User: Here is a 63-residue minibinder designed against acetoacetate decarboxylase from the Terrabacteria group.

Target: MPLANKHPGETFLAYPSAPWHLQGHAICSSYLLDIPRVMAPFPPELSVVPVLPGKTLGGIYLAVYEAGSVLEYHELIAVSALVRYRRKLGAWVSHIYVDNSYSVAGGREIWGLPKQLAEFTWDDPLGPAFVRQGERLLCTLRAYSSAPPRTTANLSPRVRAEAQGTTMV

Starting binder: MALLKALRLFLRKFLKGNVGDDTLERFKETAGAPERPDDEDSPARVFRDPDGRPRVVAFIPED

In silico complex, binder last:
Amino acid sequence: MPLANKHPGETFLAYPSAPWHLQGHAICSSYLLDIPRVMAPFPPELSVVPVLPGKTLGGIYLAVYEAGSVLEYHELIAVSALVRYRRKLGAWVSHIYVDNSYSVAGGREIWGLPKQLAEFTWDDPLGPAFVRQGERLLCTLRAYSSAPPRTTANLSPRVRAEAQGTTMV
Amino acid sequence: MALLKALRLFLRKFLKGNVGDDTLERFKETAGAPERPDDEDSPARVFRDPDGRPRVVAFIPED
Repeated sequence: MPLANKHPGETFLAYPSAPWHLQGHAICSSYLLDIPRVMAPFPPELSVVPVLPGKTLGGIYLAVYEAGSVLEYHELIAVSALVRYRRKLGAWVSHIYVDNSYSVAGGREIWGLPKQLAEFTWDDPLGPAFVRQGERLLCTLRAYSSAPPRTTANLSPRVRAEAQGTTMV
Repeated sequence: MALLKALRLFLRKFLKGNVGDDTLERFKETAGAPERPDDEDSPARVFRDPDGRPRVVAFIPED
């Protein structure tokens, strides 16, 4: 398959054509957010959906795309609110960070996703993950669970507090 | 696509009362190209906030 369309004067990145077959694992941490504390300006077409009085649903999704995927990389997705657009319910994705420049280019060009490049580091497979841009720490995801690497990483409420205080959320 | 997967996981955790707990899941997914660049039926759309910053909304698919 030919690569995505070229434009004169642009640096060419050879990202895979759609469809992207991706596989691996992900850690999802969800939490309730106080609607008054959702500080991002909202587009006028959207309204925040309360899931409880004064609360909306947010979270962090950190994916590891492993061998067998068209690209192998890490992806952090931050959800800052549930929103409504007309009759449609959706998640307001405040940030998307990846550590693969082909994923940045392909994500932007194929799907219009505002992906940004960031660095992902791990102390161990179940230990803290750190997401940075240069010296700016965006997110720390800590796992306290030692018992079951089965299907769940046990993260403390402190992860949510650190994300709100020192990260993009 | 990864955004839709994330939304489904968040909703599943809320419906089961597991908000605040973390979930590790394995997955295989296929992300196909949208049929049109600015299709209103797209599973994800980019909106602009009043500061002009792009914000993505990942929609729950309608059956």

How does it sit?

Model: The binder's first strand pairs with the target backbone from W20 to C28, and its third with target L89, A91 and V93. Its second strand lies against target P43, L46 and Y85, while its helix covers target C28, L57 and Y61. All structures and outcomes here are computed, and none is measured.

User: How does V19->F alter recognition of the target?

Model: Predicted recognition is essentially unchanged. This loop valine touches target Y31, L32 and L57, and phenylalanine keeps both leucine contacts, so a larger hydrophobic group seems tolerated. The start remains the working design.

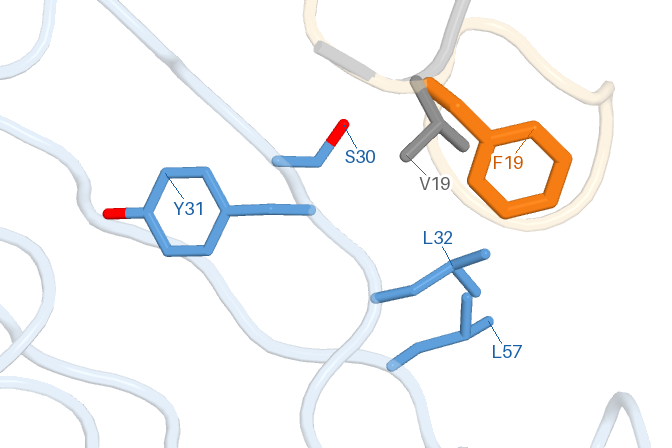
V19->F beside target Y31, L32 and L57, with the old side chain gray, the new one orange and target residues blue. Only one of the repeated predictions is pictured each time, with dashes for its possible hydrogen bonds; a bond that most other predictions lack is treated as absent in the text.

User: Could D22->I + A58->G + F59->L give a tighter hold?

Model: No, a looser hold is predicted. In the working design, D22 hydrogen-bonds to target S29, A58 pairs with target A91, and F59 rests on target Y85 and K88. The mutant cannot be placed reliably, leaving the cause open.

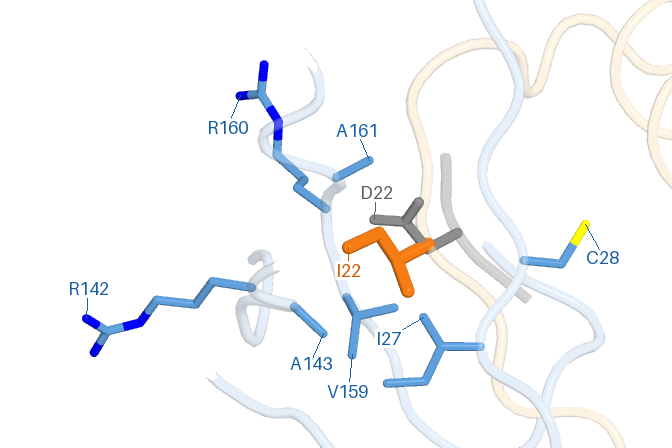
D22->I with target I27, C28 and R160.

User: Tighter or looser binding after K13->L + V19->L + K28->I?

Model: Neither, really, in the prediction. Helix position 13 makes little contact either way, L19 still reaches target Y31 and L32, and I28 meets target Q23 as the lysine did. These edits are not kept.

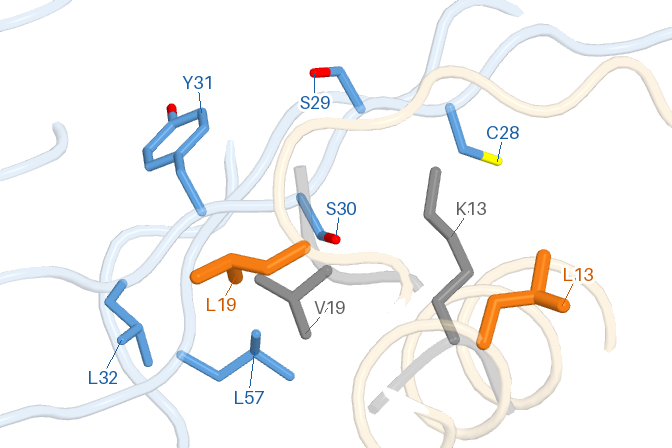
V19->L and K13->L near target S30, Y31 and L32.

User: Does V19->A + R26->K disrupt or promote association?

Model: It disrupts the modelled association. Alanine loses the loop's grip on target Y31, L32 and L57, while strand position 26 only grazes the target before and after. Lost hydrophobic packing is the likelier cause, though neither edit is tested alone.

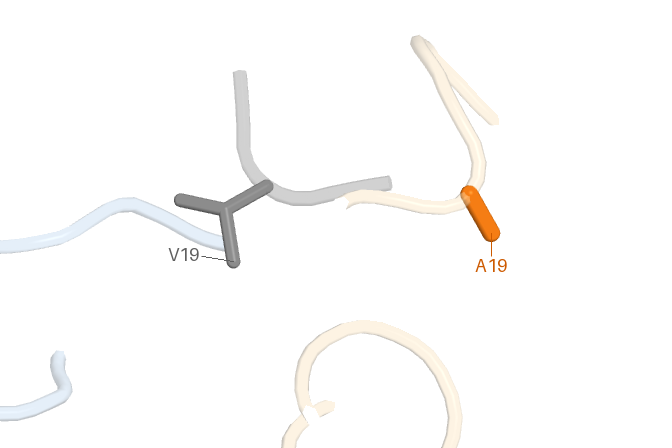
V19->A, with the old binder laid onto the new pose and no target residue near enough to draw.

User: Rate R55->E + A58->N + F59->H: helps, hurts, or neutral?

Model: It hurts predicted binding badly. These third-strand positions originally meet target W92, A91, Y85 and K88. A charge reversal and added polarity may suit that partly hydrophobic surface poorly, but the mutant has no dependable pose to confirm it.

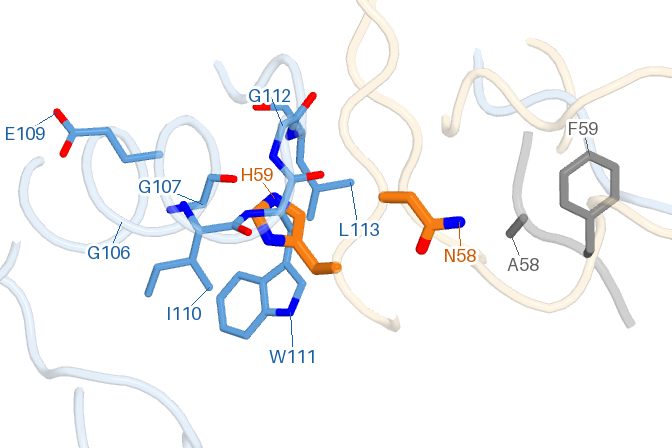
F59->H and A58->N, laid onto the earlier design's pose, with target I110, W111 and L113.

User: Is E25->A + F47->I + A58->R an improvement?

Model: No, a large computed regression. E25 and A58 normally pair with the target backbone, and F47 nestles against target P43, E45, L46 and Y85. Losing that ring or crowding in an arginine could be costly, but the new contacts are too uncertain to tell.

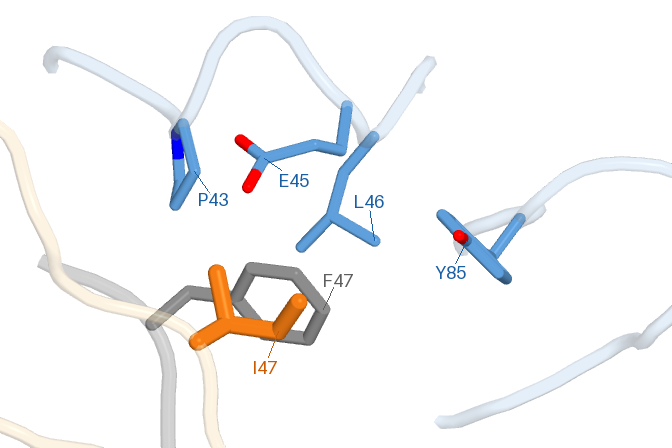
F47->I among target P43, E45, L46 and Y85.

User: How does N18->Q + R45->Y + F47->L alter recognition?

Model: Predicted recognition worsens sharply. Loop residue N18 only brushes target S30, whereas R45 hydrogen-bonds to target Y85 and F47 packs alongside it. No trustworthy pose emerges. Both mutants lacking F47 fare badly, which suggests that the ring matters without isolating it.

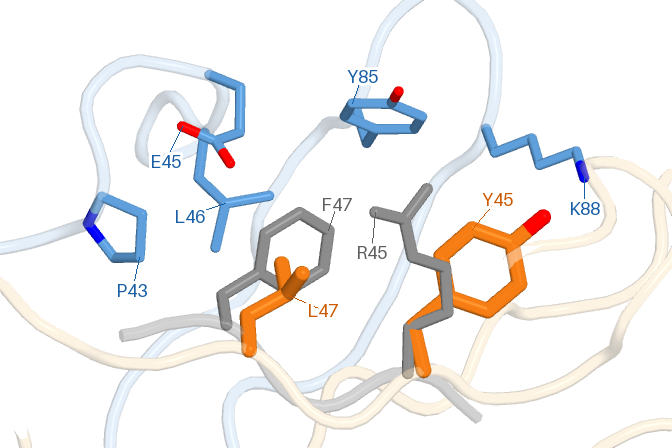
F47->L and R45->Y near target P43, L46 and Y85.

User: Could E25->I give a tighter hold?

Model: Yes, a tighter hold is predicted. This first-strand position keeps its backbone hydrogen bond to target A26 and now also packs against target C28. Isoleucine favors strands and probably suits that nonpolar spot better than charged glutamate. This mutant becomes the working design.

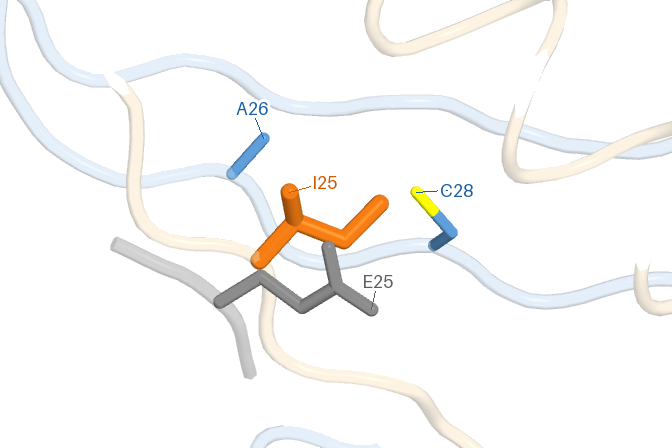
E25->I beside target A26 and C28.

User: Tighter or looser after L24->Y?

Model: Neither, as modelled. The strand residue keeps target H25 but loses target I27. Binder D22 gains hydrogen bonding to target T151, yet there is no net benefit, so L24 stays.

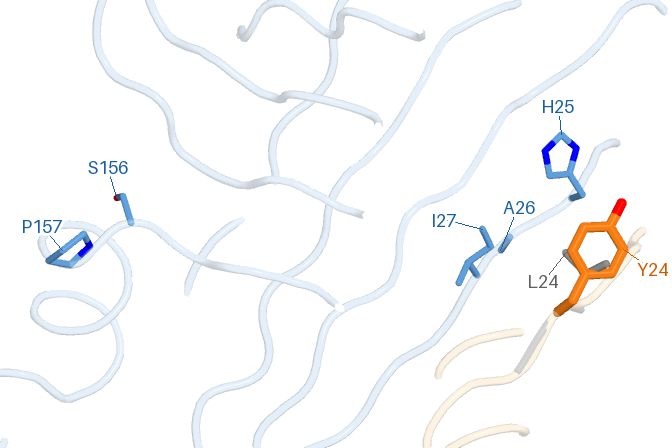
L24->Y near target H25, I27 and P157.

User: Does F59->M disrupt or promote association?

Model: Predicted association is disrupted. Methionine still touches target Y85 and K88, but contacts elsewhere with target Y61, F42 and P114 drop away. A flat, rigid ring may brace the third strand's end better than a flexible chain.

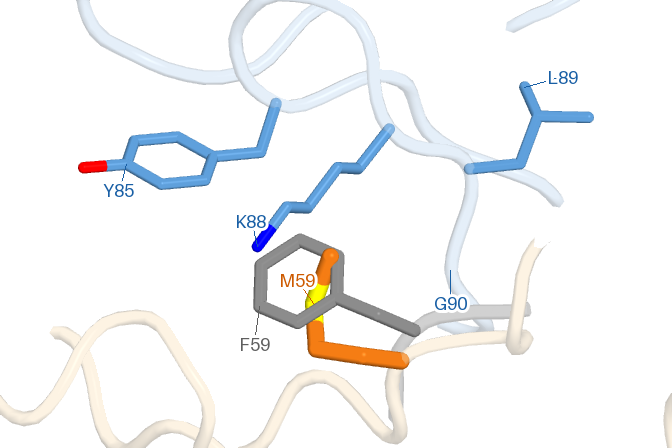
F59->M against target Y85 and K88.

User: Does L24->F + F27->T + A58->W help, hurt, or make no difference?

Model: It hurts in the prediction. T27 keeps the backbone bond to target G24 but gives up the ring's packing against target Q23, G24, H25 and Y65. F24 loses target I27, while W58 adds target I77 and V93. The first strand's losses may outweigh that gain.

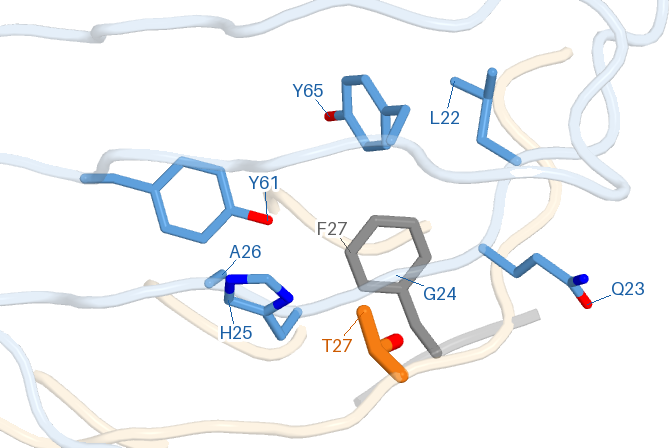
F27->T with target Q23, G24, H25 and Y65.

User: Is F27->Q alone an improvement?

Model: No, a large predicted regression. Glutamine preserves the backbone pairing and adds a hydrogen bond to target Y61, but stops packing against target Q23, G24 and Y65. A polar contact apparently cannot replace the aromatic surface here.

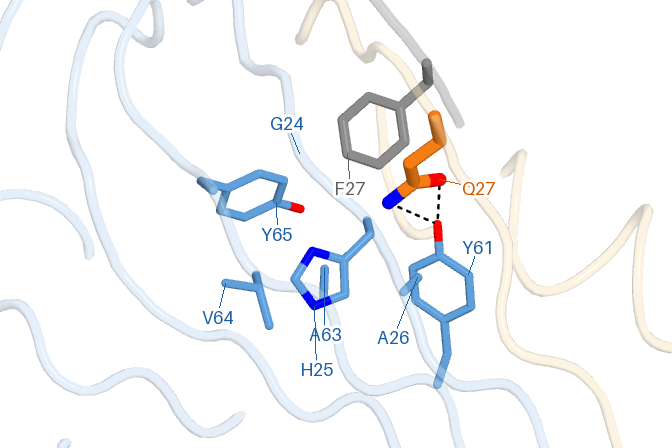
F27->Q among target G24, H25, Y61 and Y65.

User: How does L24->V + A58->V alter recognition?

Model: Modelled recognition improves. V24 retains target H25 while losing target I27, and V58 keeps its backbone bond to target A91 while reaching target V93. Valine's strand preference and the added packing could both contribute. The working design takes both edits.

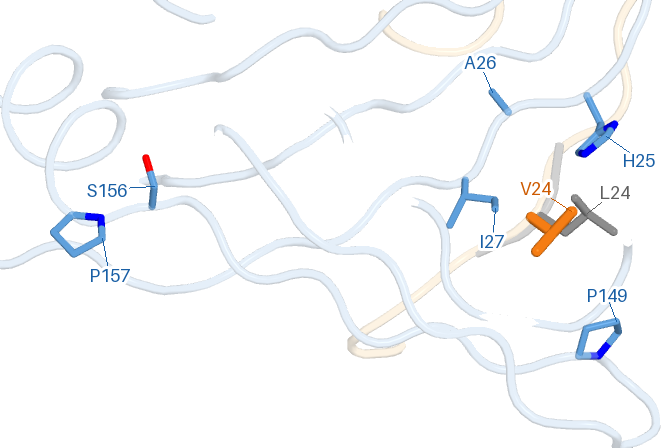
L24->V near target H25, A26 and I27.

User: Could F14->Q + D22->V + T23->V tighten the hold?

Model: Yes, the computed hold is tighter. Helix position 14 trades contact with target L57 for a hydrogen bond to target S30, and binder V19 settles against target Y31, L32 and L57. Position 22 has only marginal contact before and after, and V23 keeps the pairing with target C28. The valines may steady the strand, though credit cannot be divided. All three edits carry forward.

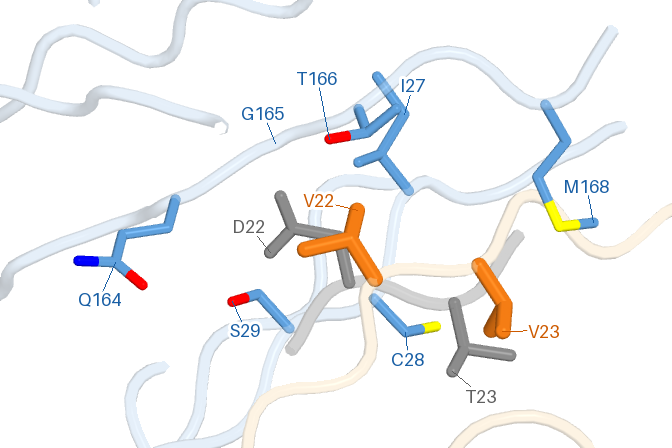
T23->V and D22->V alongside target I27, C28 and S29.

User: Tighter or looser after L3->F + L7->V + L15->S?

Model: Far looser, by prediction. Loop position 3 moves from target W111 to target Y61, E75, I77 and L113. In the helix, V7 loses target I77, and S15 gives up target L57 and L82. Thinning the helix's hydrophobic face is a plausible cause.

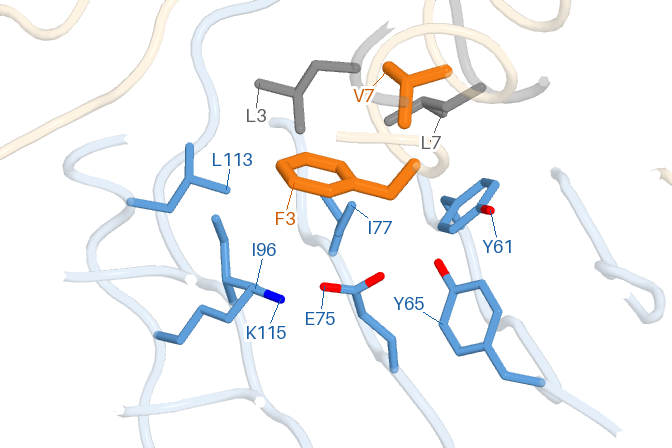
L3->F and L7->V near target Y61, I77 and L113, with the old binder laid onto the new pose.

User: Does Q14->N + V57->E + V58->L disrupt or promote association?

Model: It severely disrupts the predicted association. N14 and L58 keep their predecessors' contacts, but E57 loses target L46 and W92. A charge in that hydrophobic patch is the leading suspect, though the other edits may contribute.

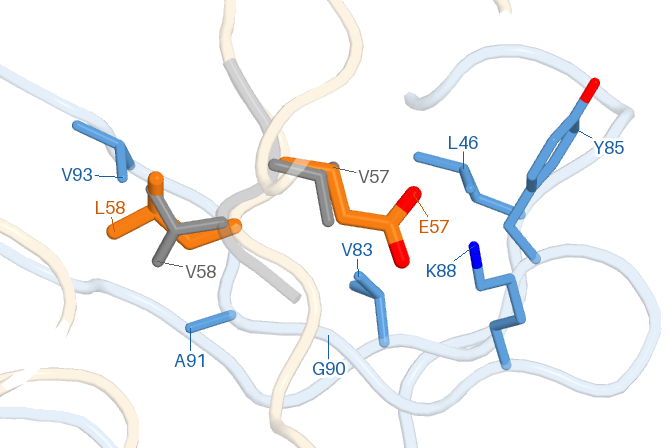
V57->E and V58->L with target L46, V83, A91 and V93.

User: Which design comes out best overall?

Model: The one carrying F14->Q + D22->V + T23->V + L24->V + E25->I + A58->V. It is predicted to bind far better than the start, with a confidently modelled interface.

Final binder: MALLKALRLFLRKQLKGNVGDVVVIRFKETAGAPERPDDEDSPARVFRDPDGRPRVVVFIPED

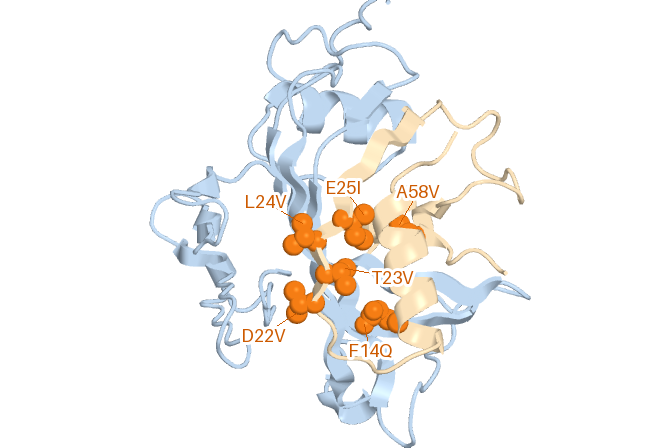
The final complex, with the target pale blue, the binder pale orange and the changed side chains as orange spheres.

User: What does this target want from a binder?

Model: The predictions favor backbone pairing along target W20 to C28 and L89 to V93, using compact, beta-branched side chains. Isoleucine at binder position 25 has direct support. Valines at 22, 23, 24 and 58 are favored in combinations, as is Q14 facing target S30.

They also favor aromatic rings at binder F27, against target Y65, and at F59 and probably F47, around target Y85. Hydrophobic bulk looks worth keeping at binder L7, L15, V19 and V57, with room for a larger group at 19. Avoid a polar replacement for F27 or methionine for F59 and, more tentatively, a charge at 57 or smaller side chains on the helix's hydrophobic face.